The patch of target that our binder covers is a mixed one: the greasy face of a helix, edged with charge, running through a short turn into a positively charged strand. The target is a NIPSNAP domain-containing protein from a Marinimicrobia bacterium, and the sequence may be only one domain of it.

Target sequence: MFFCGALYAQDKPTVYRGVYIKPKAGMAQKLEDGFKDHNKKFHTKEGLEVTTFQMMSGPKMGWYLRIMGGSDWEYFDKSKEPDNDAEHWAKHISPYADSVPTEFAGQFYAVLLSDLTHNYESTSMSRVFTDYVRPGMAGSYYNILTKWKTAEEKTDSEERFAVYRMADGGDVNQYAIIYAIDGWSDLNPRSTGLGARIDKVHGEGTMEKMLKDFSESVKKRTSEVRLRRPDLSTVK

The binder is a small helical protein of 72 residues.

Starting binder sequence: MEELIKRMASLVGVDPSIIEEVVEYFVDKTDKSDEEIIASLDRIFPDRQKPDEAGKREFVRLLREALKELKS

Predicted complex (target, then binder):
């Protein structure tokens, strides 16, 4: 029997852990001071880097999102927090934070879908669409994303995006489409609309079919803008 | 705009955020006839909630109002 390389090595996923922190009313500055102090003490070593975003719109406006990772799942077994990290957090951060409401994933793990990346670079702002996909519809949804990404690539779209799948920490049927933007002005319409670019690449009527598949696959979509905070991060 | 989106969503039985994507699709299709738009909507929402012809024409009326608001 010929076993034609039946054990193909899969590329290990790139995994990020995200943690939302909701400031108590009036306590955002004290919370930020706590982040800066905590980062200096516990997140300066290679492999313990933190990126912090502040949410600028939507139901999480004013919250912070702290992100670590960028390696595979094994990182979270090996990347043990230094001694006294949890104690410092409890003393200097937790007093200024509220509980995150249960309808939000307060801590989550997301996997980069690297085949759906187009010109992505980290910028000061990003626009995030979150698609809540119906159980059993991930294949149809992924086909929509593939057609979208192919069209953007073949038209040399100026858009800069990456896609993540929620792998753990709540509703795992979520996908985040993250557009890197330079400011609010990037939300203005492009000269050629997305539907026209899709139909140009894949043929007339393709965008309409994708809307059909989207309406069947996706329960809802949300949108929000977030600001990268280098002053609250250890990643430059 | 939010109320227009909710009313359209109710007519076809989907979340309002799906209608936002449909509205965006039609931004550059305002020259299409009501019949052409209805045919397109029938292809997008074939078996969900099926409004009668009056409901489909109401959807188109709401859609055109929403598109007008986007331009103002």
């Amino acid at each position: 029997m010929f076993f034609c390389g039946a054990l193909y090595a899969q590329d290990k996923p790139t995994v990020y852990r995200g943690v939302y922190i909701k400031p108590k009313a009036g306590m955002a500055q004290k919370l930020e001071d706590g982040f800066k102090d905590h980062n200096k003490k516990f997140h300066t070593k290679e492999g313990l880097e933190v990126t912090t975003f502040q949410m600028m719109s939507g139901p999480k406006m004013g919250w912070y999102l702290r992100i670590m990772g960028g390696s595979d799942w094994e990182y979270f077994d090996k990347s043990k927090e230094p001694d006294n990290d949890a104690e410092h957090w409890a003393k200097h951060i937790s007093p200024y934070a509220d509980s995150v409401p249960t309808e939000f994933a307060g801590q989550f793990y997301a996997v980069l879908l690297s085949d759906l990346t187009h010109n992505y670079e980290s910028t000061s702002m990003s626009r995030v669409f979150t698609d809540y996909v119906r159980p059993g519809m991930a294949g149809s949804y992924y086909n929509i994303l593939t057609k979208w990404k192919t069209a953007e690539e073949k038209t040399d779209s100026e858009e800069r995006f990456a896609v993540y799948r929620m792998a753990d920490g709540g509703d795992v049927n979520q996908y985040a489409i993250i557009y890197a933007i330079d400011g609010w002005s990037d939300l203005n319409p492009r000269s050629t609309g997305l539907g026209a670019r899709i139909d140009k690449v894949h043929g007339e009527g393709t965008m309409e079919k994708m809307l059909k598949d989207f309406s069947e696959s996706v329960k809802k979509r949300t949108s929000e803008v977030r600001l990268r905070r280098p002053d609250l991060s250890t990643v430059k | 705009m939010e109320e227009l989106i909710k009313r359209m969503a109710s007519l076809v039985g989907v979340d309002p955020s799906i209608i936002e994507e449909v509205v965006e699709y039609f931004v550059d299709k305002t020259d299409k006839s009501d019949e052409e738009i209805i045919a397109s909507l029938d292809r997008i929402f074939p078996d969900r909630q099926k409004p009668d012809e009056a409901g489909k024409r109401e959807f188109v009326r709401l859609l055109r109002e929403a598109l007008k608001e986007l331009k103002s």

On the target's helix, Met207, Leu211 and Phe214 offer oily surface, Glu208 offers a negative charge and Lys212 a positive one. Ser215 and Glu216 close the helix, Val218 sits in the turn, and Lys219, Lys220 and Arg221 form the strand. The binder meets this with its second helix, its third helix, and the loops beside them.

Everything here is computed, not measured: the structures are predictions, and each verdict on binding reflects how a structure prediction model judged the interface. We change the binder a little at a time, always starting from the working design, which is replaced only when a change is predicted to do better.

## Step 1: Arg43 to Trp with Arg48 to His

This pair is strongly disfavored by the calculation, so the working design stays as it is. In that design, the binder's Arg43, on the third helix, packs against the target's Glu208 and forms a salt bridge with it. Arg48, in the following loop, hydrogen-bonds to the backbone of the target's Ser215 but sits near the target's Arg134, a like charge. The model cannot place the new side chains reliably. Trp43 carries no charge to pair with Glu208, which may be part of the trouble, but the two changes came together and cannot be separated.

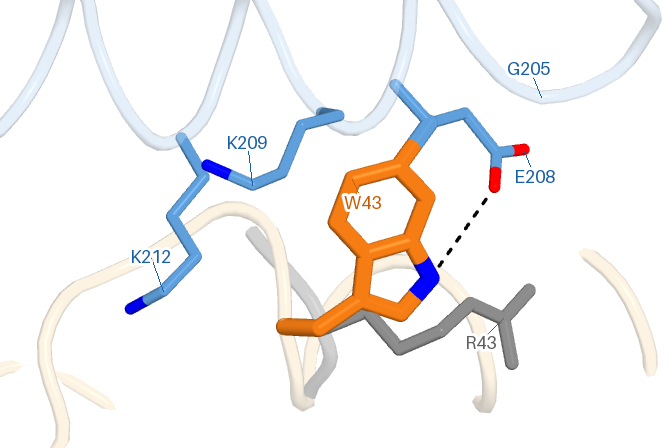
Arg43 to Trp on the binder, with the old side chain in gray, the new one in orange, and the target's Gly205, Glu208, Lys209 and Lys212 in blue. In every panel, a dashed line is a polar contact in that particular model; only those that persist from model to model count as bonds in the text.

## Step 2: Ile44 to Gln

The modelled interface deteriorates badly, and we keep the working design. Ile44 is on the binder's third helix, where it packs against the target's Glu208 and Leu211. With Gln there, the model settles on no dependable arrangement, so there are no new contacts to read. A likely reason is polarity: Gln is a poor substitute for an oily side chain beside Leu211.

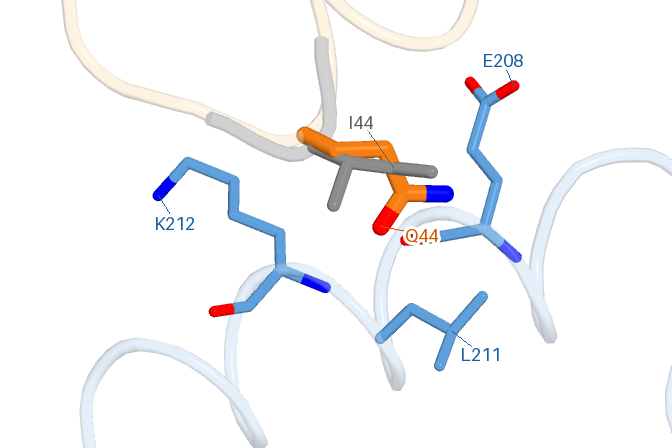
Ile44 to Gln on the binder, laid onto the earlier design's pose, near the target's Glu208, Leu211 and Lys212.

## Step 3: Ser17 to Tyr

The binder is predicted to bind much more weakly, and the change is dropped. Ser17, on the second helix, packs on the target's Arg221 and its side chain hydrogen-bonds to that residue's backbone. Tyr17 still packs on Arg221, but the hydrogen bond is gone. Nearby, the binder's Asp15 loses its contact with Lys220, Glu21 its packing on Arg221, and Arg43 its packing on Glu208. Tyr25 gains a hydrogen bond to Glu208, which evidently does not make up for this. Tyr is far larger than Ser, and its bulk probably disturbs a close fit.

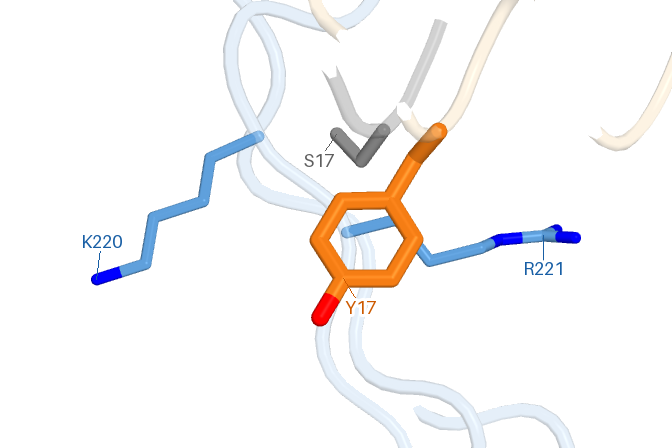
Ser17 to Tyr on the binder, beside the target's Lys220 and Arg221.

## Step 4: Phe45 to Tyr

This one is a draw: the calculation sees essentially no difference, and the working design is kept. Phe45, on the third helix, packs on the target's Ser215. Tyr45 gives up that packing, while its backbone hydrogen-bonds to Lys212. Around it, the binder's Asp47 picks up a salt bridge with Lys212 and a backbone hydrogen bond to Glu216, and Tyr25 gains a hydrogen bond to Glu208. Against that, Arg43 no longer packs on Glu208, nor Pro46 on Lys212. The gains and losses may simply cancel, since Tyr keeps the aromatic ring and adds only a hydroxyl.

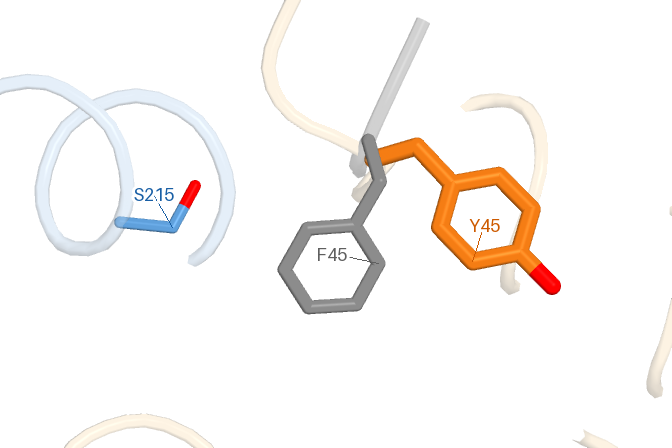
Phe45 to Tyr on the binder, facing the target's Ser215.

## Step 5: Tyr25 to His

His is disfavored by the calculation, and Tyr25 stays. This residue of the second helix packs across the target's Met207, Glu208 and Leu211. His25 touches the same three and even adds a hydrogen bond to Glu208. Elsewhere, Arg43 loses its packing on Glu208 and Phe45 its packing on Ser215. The contact list alone would not foretell the result. One plausible reading is that His, smaller and more polar than Tyr, covers the oily Met207 and Leu211 less well.

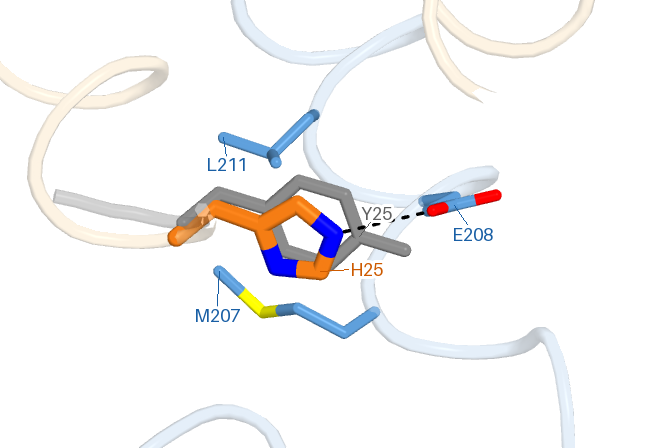
Tyr25 to His on the binder, over the target's Met207, Glu208 and Leu211.

## Step 6: Tyr25 to Trp

At the same position, Trp comes out level with Tyr, so the working design does not move. Trp25 packs on Met207, Glu208 and Leu211 as before, and reaches the target's Gly195 as well. In exchange, the binder's Arg43 stops packing on Glu208 and Pro46 stops packing on Lys212. Trp is another large aromatic, which probably explains why it can stand in for Tyr on this oily surface.

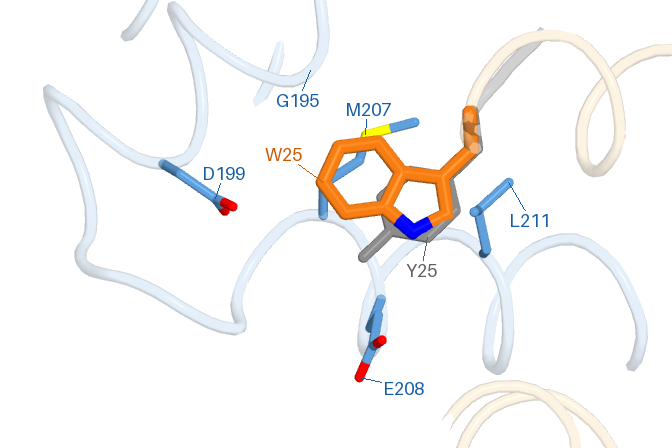
Tyr25 to Trp on the binder, with the target's Gly195, Asp199, Met207, Glu208 and Leu211.

## Step 7: Glu21 to Phe with Ser33 to Thr

Together these changes are predicted to bind more weakly, and neither is carried forward. Glu21, on the second helix, packs on the target's Phe214 and Arg221 and forms a salt bridge with Arg221. Phe21 turns to the oily side instead, packing on Met207, Leu211 and Phe214, and leaves Arg221 behind. Ser33 lies in a loop with no steady contact to the target, and Thr33 has none either. The lost contact with Arg221 may be the cost, though the pairing leaves that unproven.

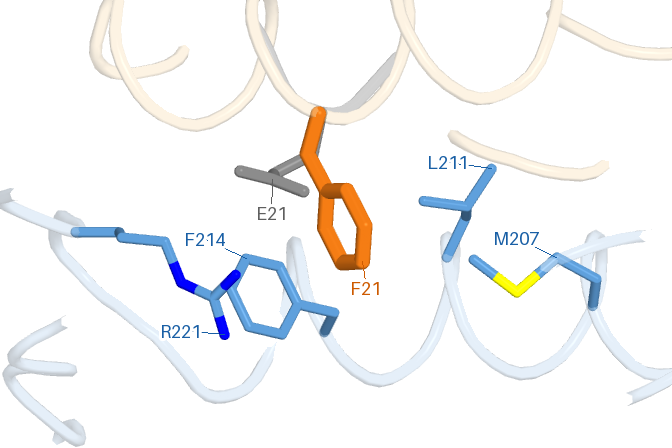
Glu21 to Phe on the binder, among the target's Met207, Leu211, Phe214 and Arg221.

## Step 8: Ser17 to Asp

The modelled interface collapses in the calculation, and Ser17 remains. On charge alone, Asp might look attractive beside the target's Lys220 and Arg221. Yet the model finds no placement it trusts, so the fate of Ser17's hydrogen bond to the Arg221 backbone cannot be read directly. The inference is modest: a negative charge does not replace what the small, neutral hydroxyl of Ser provides here.

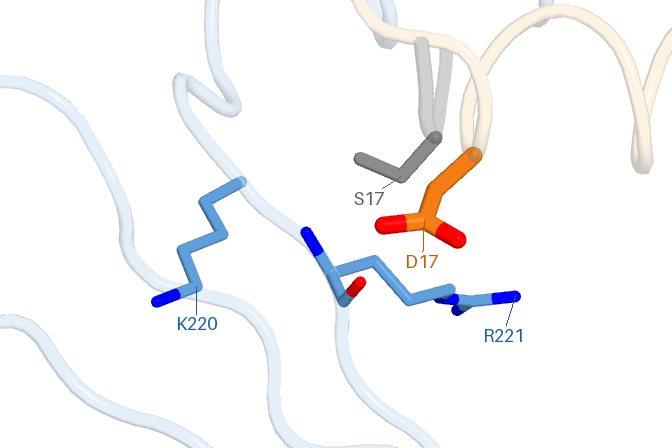
Ser17 to Asp on the binder, next to the target's Lys220 and Arg221.

## Step 9: Asp15 to Phe with Ile44 to Phe

This pair is heavily disfavored, and the working design stands. Asp15, in the loop just before the second helix, packs on the target's Lys220; Ile44 packs on Glu208 and Leu211. With both replaced by Phe, the model offers no reliable pose. Phe15 lacks the negative charge that suits a lysine-rich strand, which may matter, but Phe44 could equally be at fault. Nothing here tells them apart.

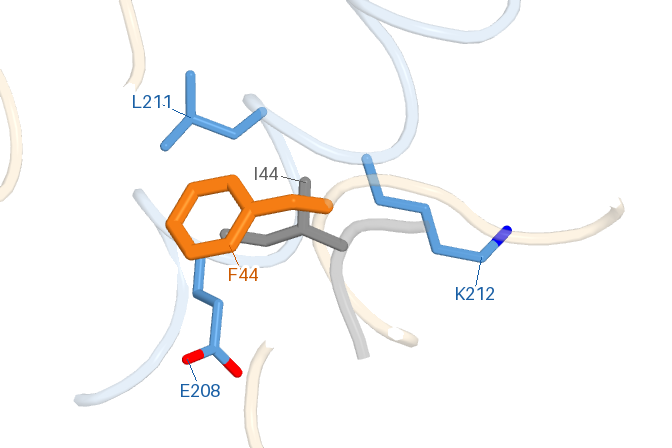
Ile44 to Phe on the binder, laid onto the earlier design's pose, near the target's Glu208, Leu211 and Lys212.

## Step 10: Pro46 to Ser

The modelled interface improves, and Ser46 enters the working design. Pro46 sits in the loop after the third helix and packs on the target's Lys212. Ser46 itself makes only slight contact with that lysine, but its neighbor on the binder, Asp47, now forms a salt bridge with it. Opposite charges meeting could well help. They are not the whole story, because the same salt bridge appeared in step 4 without any predicted gain.

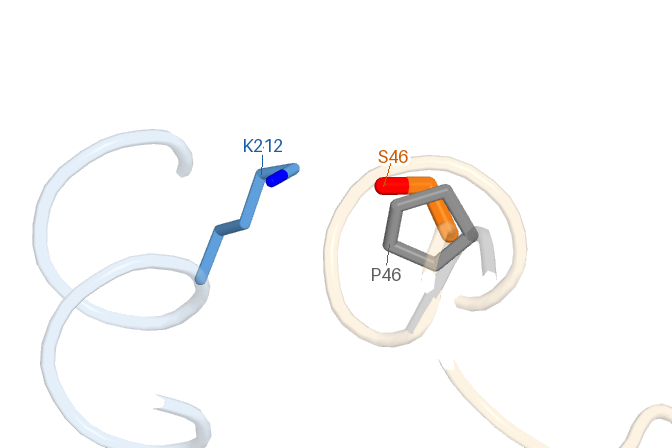
Pro46 to Ser on the binder, beside the target's Lys212.

## Step 11: Glu21 to Val with Arg48 to His

Starting now from the design with Ser46, this pair is favored by the calculation, and both changes are carried forward. Val21 gives up the salt bridge with the target's Arg221 but still packs on it and on Phe214. His48 keeps Arg48's hydrogen bond to the Ser215 backbone, adds another to Ser215, and packs on that residue, while the like charge near Arg134 is no longer listed. The binder's Ile44 also gains a backbone hydrogen bond to Ser215. Most of the new contacts gather around His48, so it may contribute much of the gain, but the pair was never split.

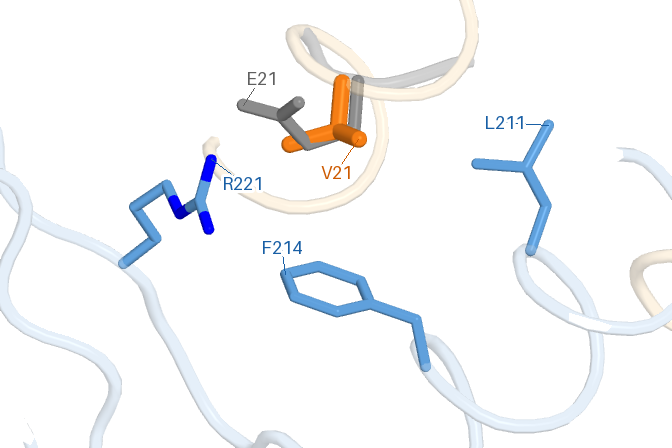
Glu21 to Val on the binder, with the target's Leu211, Phe214 and Arg221.

## Step 12: Asp15 to Leu

Leu is predicted to bind far more weakly, so Asp15 stays in the working design. Leu15 still packs on the target's Lys220, so contact as such is not what goes missing. Asp47 loses its salt bridge with Lys212, and Arg43 its packing on Glu208, despite new hydrogen bonds from Tyr25 to Glu208 and from Ser46 to Glu216. The simplest inference is charge: Leu cannot offer the lysines of the strand the negative charge that Asp does.

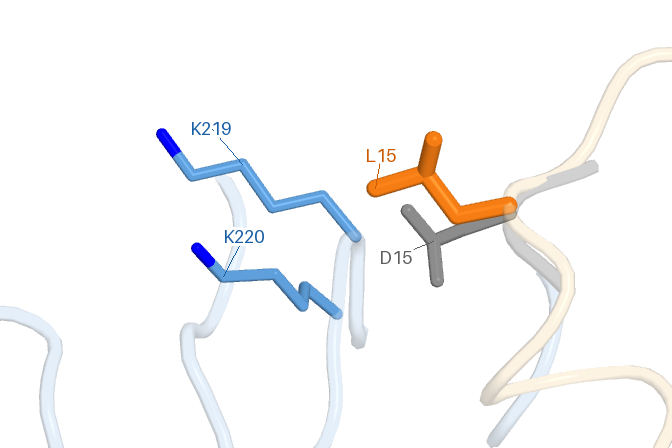
Asp15 to Leu on the binder, near the target's Lys219 and Lys220.

## Step 13: Asp15 to Ala with Phe45 to Tyr

The calculation marks this pair down sharply, and it is set aside. Ala15 loses the packing on Lys220 and only grazes the target's Lys219. Tyr45 has no steady contact with the target. Hydrogen bonds to the target from the Ile44 backbone and from Ser46 vanish too, while Tyr25 gains one to Glu208. Phe45 to Tyr made no difference alone in step 4, so suspicion falls on the missing charge at position 15, although that earlier test was in a different working design.

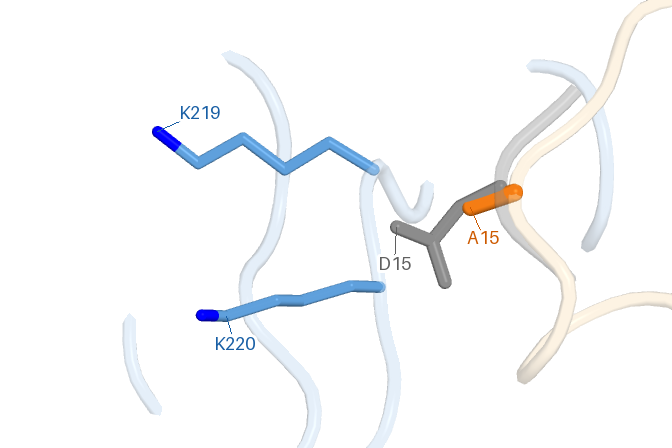
Asp15 to Ala on the binder, near the target's Lys219 and Lys220.

## Step 14: Tyr25 to Phe with Arg43 to Tyr

Together these changes are predicted to weaken binding greatly, and the working design is unchanged. Tyr25 now packs on the target's Met207 and Leu211, and Arg43 packs on Glu208 with its salt bridge. The model places neither replacement with confidence. Tyr43 cannot supply Arg43's positive charge, a reasonable suspect, but losing Tyr25's hydroxyl in the same step keeps the question open.

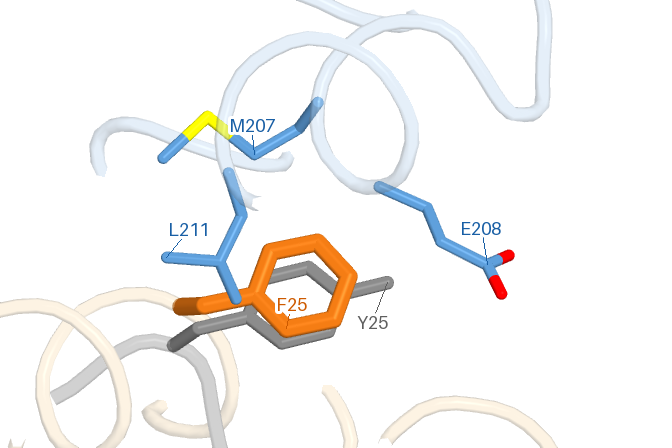
Tyr25 to Phe on the binder, over the target's Met207, Glu208 and Leu211.

## Step 15: Val21 to Glu with His48 to Phe

The modelled interface deteriorates, and Val21 and His48 are retained. Glu21 packs on Phe214 and Arg221 and regains the salt bridge with Arg221. Phe48 packs on the target's Ser215 and Glu216 but makes neither of His48's hydrogen bonds to Ser215. That loss of polar contact is a likely contributor, as Phe has no polar group to replace it. The restored salt bridge, at any rate, does not rescue the pair.

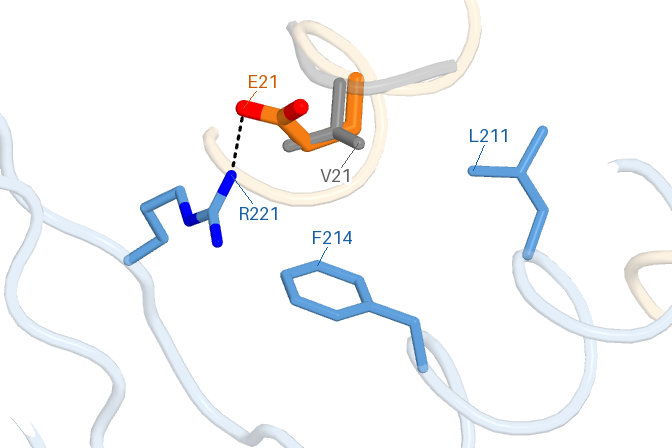
Val21 to Glu on the binder, with the target's Leu211, Phe214 and Arg221.

## Step 16: Ser17 to Ile

Ile is very unfavorable in the calculation, and Ser17 keeps its place. Ile17 packs on the target's Arg221, but an oily side chain cannot make the hydrogen bond to that residue's backbone. Asp15 also loses its contact with Lys220, and the binder's Ile18 its contact with Val218. The missing hydrogen bond is the natural explanation.

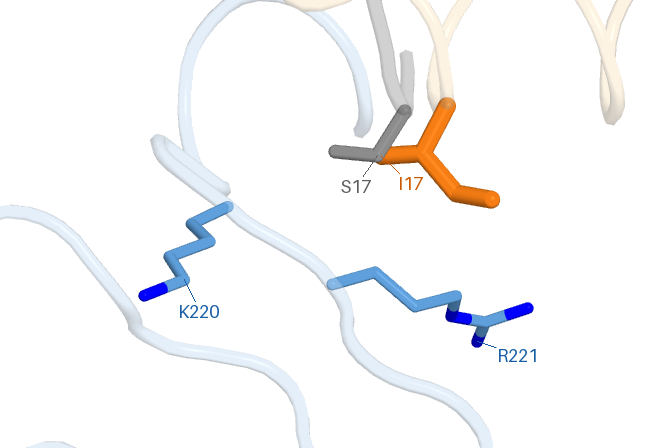
Ser17 to Ile on the binder, beside the target's Lys220 and Arg221.

## Step 17: Ser17 to Glu

Glu is also predicted to bind much more weakly, and the working design holds. Glu17 packs on Arg221, yet the hydrogen bond to its backbone is absent, and no salt bridge appears in its place. Glu is longer than Ser as well as charged, so it probably cannot settle into the same close contact.

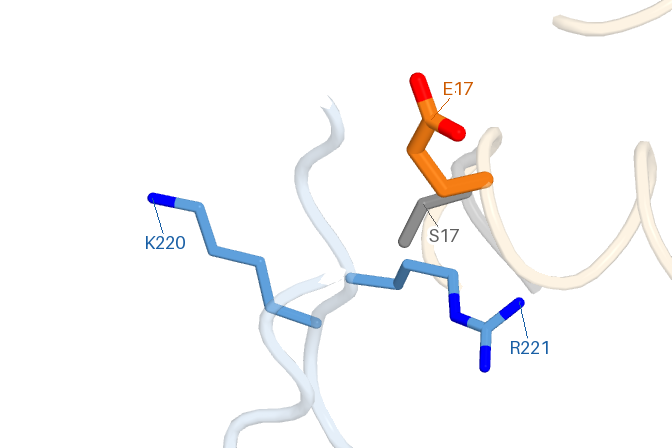
Ser17 to Glu on the binder, beside the target's Lys220 and Arg221.

## Step 18: Ser46 to Ala

The calculation scores Ala and Ser about equally, so Ser46 is kept. In the working design, Ser46 hydrogen-bonds to the target's Lys212; Ala46 cannot, and barely meets that lysine. Since the prediction hardly shifts, this hydrogen bond seems to count for little. The gain in step 10 may therefore owe more to removing Pro than to adding a hydroxyl.

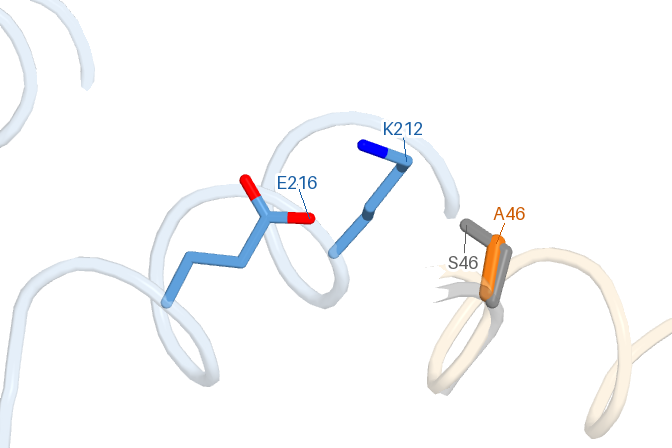
Ser46 to Ala on the binder, near the target's Lys212 and Glu216.

## What this target wants

The best design overall is the one reached at step 11, carrying Pro46 to Ser, Glu21 to Val and Arg48 to His. It is predicted to bind far better than the start, with a confidently modelled interface.

Final binder sequence: MEELIKRMASLVGVDPSIIEVVVEYFVDKTDKSDEEIIASLDRIFSDHQKPDEAGKREFVRLLREALKELKS

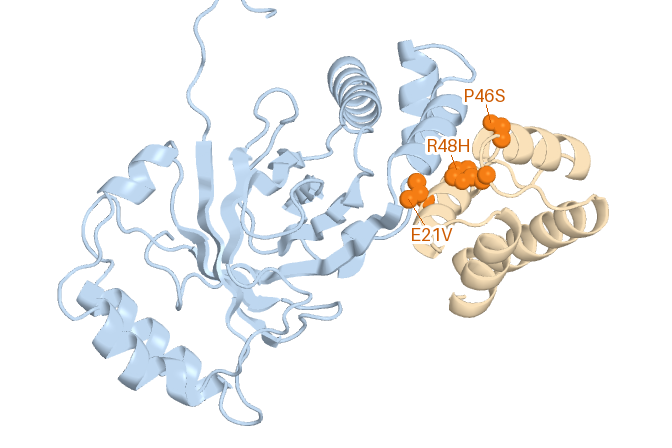
The whole final complex, with the target in pale blue, the binder in pale orange, and the side chains that differ from the start as orange spheres.

For this target, the predictions favor a binder that treats its two edges differently. Facing the strand, position 17 wants Ser: Tyr, Asp, Ile and Glu all fare far worse, which points to a small hydroxyl beside Arg221 rather than bulk, oil or charge. Position 15 wants Asp near the lysines. Leu alone is far worse, and Phe and Ala fail in pairs.

Over the target's helix, position 25 wants a large aromatic. Tyr and Trp are level and His is worse, while Phe was seen only in a failed pair. Position 44 wants an oily side chain, with Ile the safe choice: Gln is far worse, and Phe is untested alone. Arg43 is best kept for its salt bridge with Glu208, though both replacements came with another change. Position 45 accepts Phe or Tyr.

At the helix end, position 46 is predicted to do better without Pro, and Ser or Ala serves. Val21 and His48 work as a pair: Val packs on Phe214 and Arg221, and His hydrogen-bonds to Ser215. How much each adds is unresolved. Ile18 and Ser40 also touch the target, but were never varied.

The habit to avoid is adding charge or grease merely because the target's surface seems to invite it. Here, the predictions reward keeping the close polar contacts and changing the loop around them.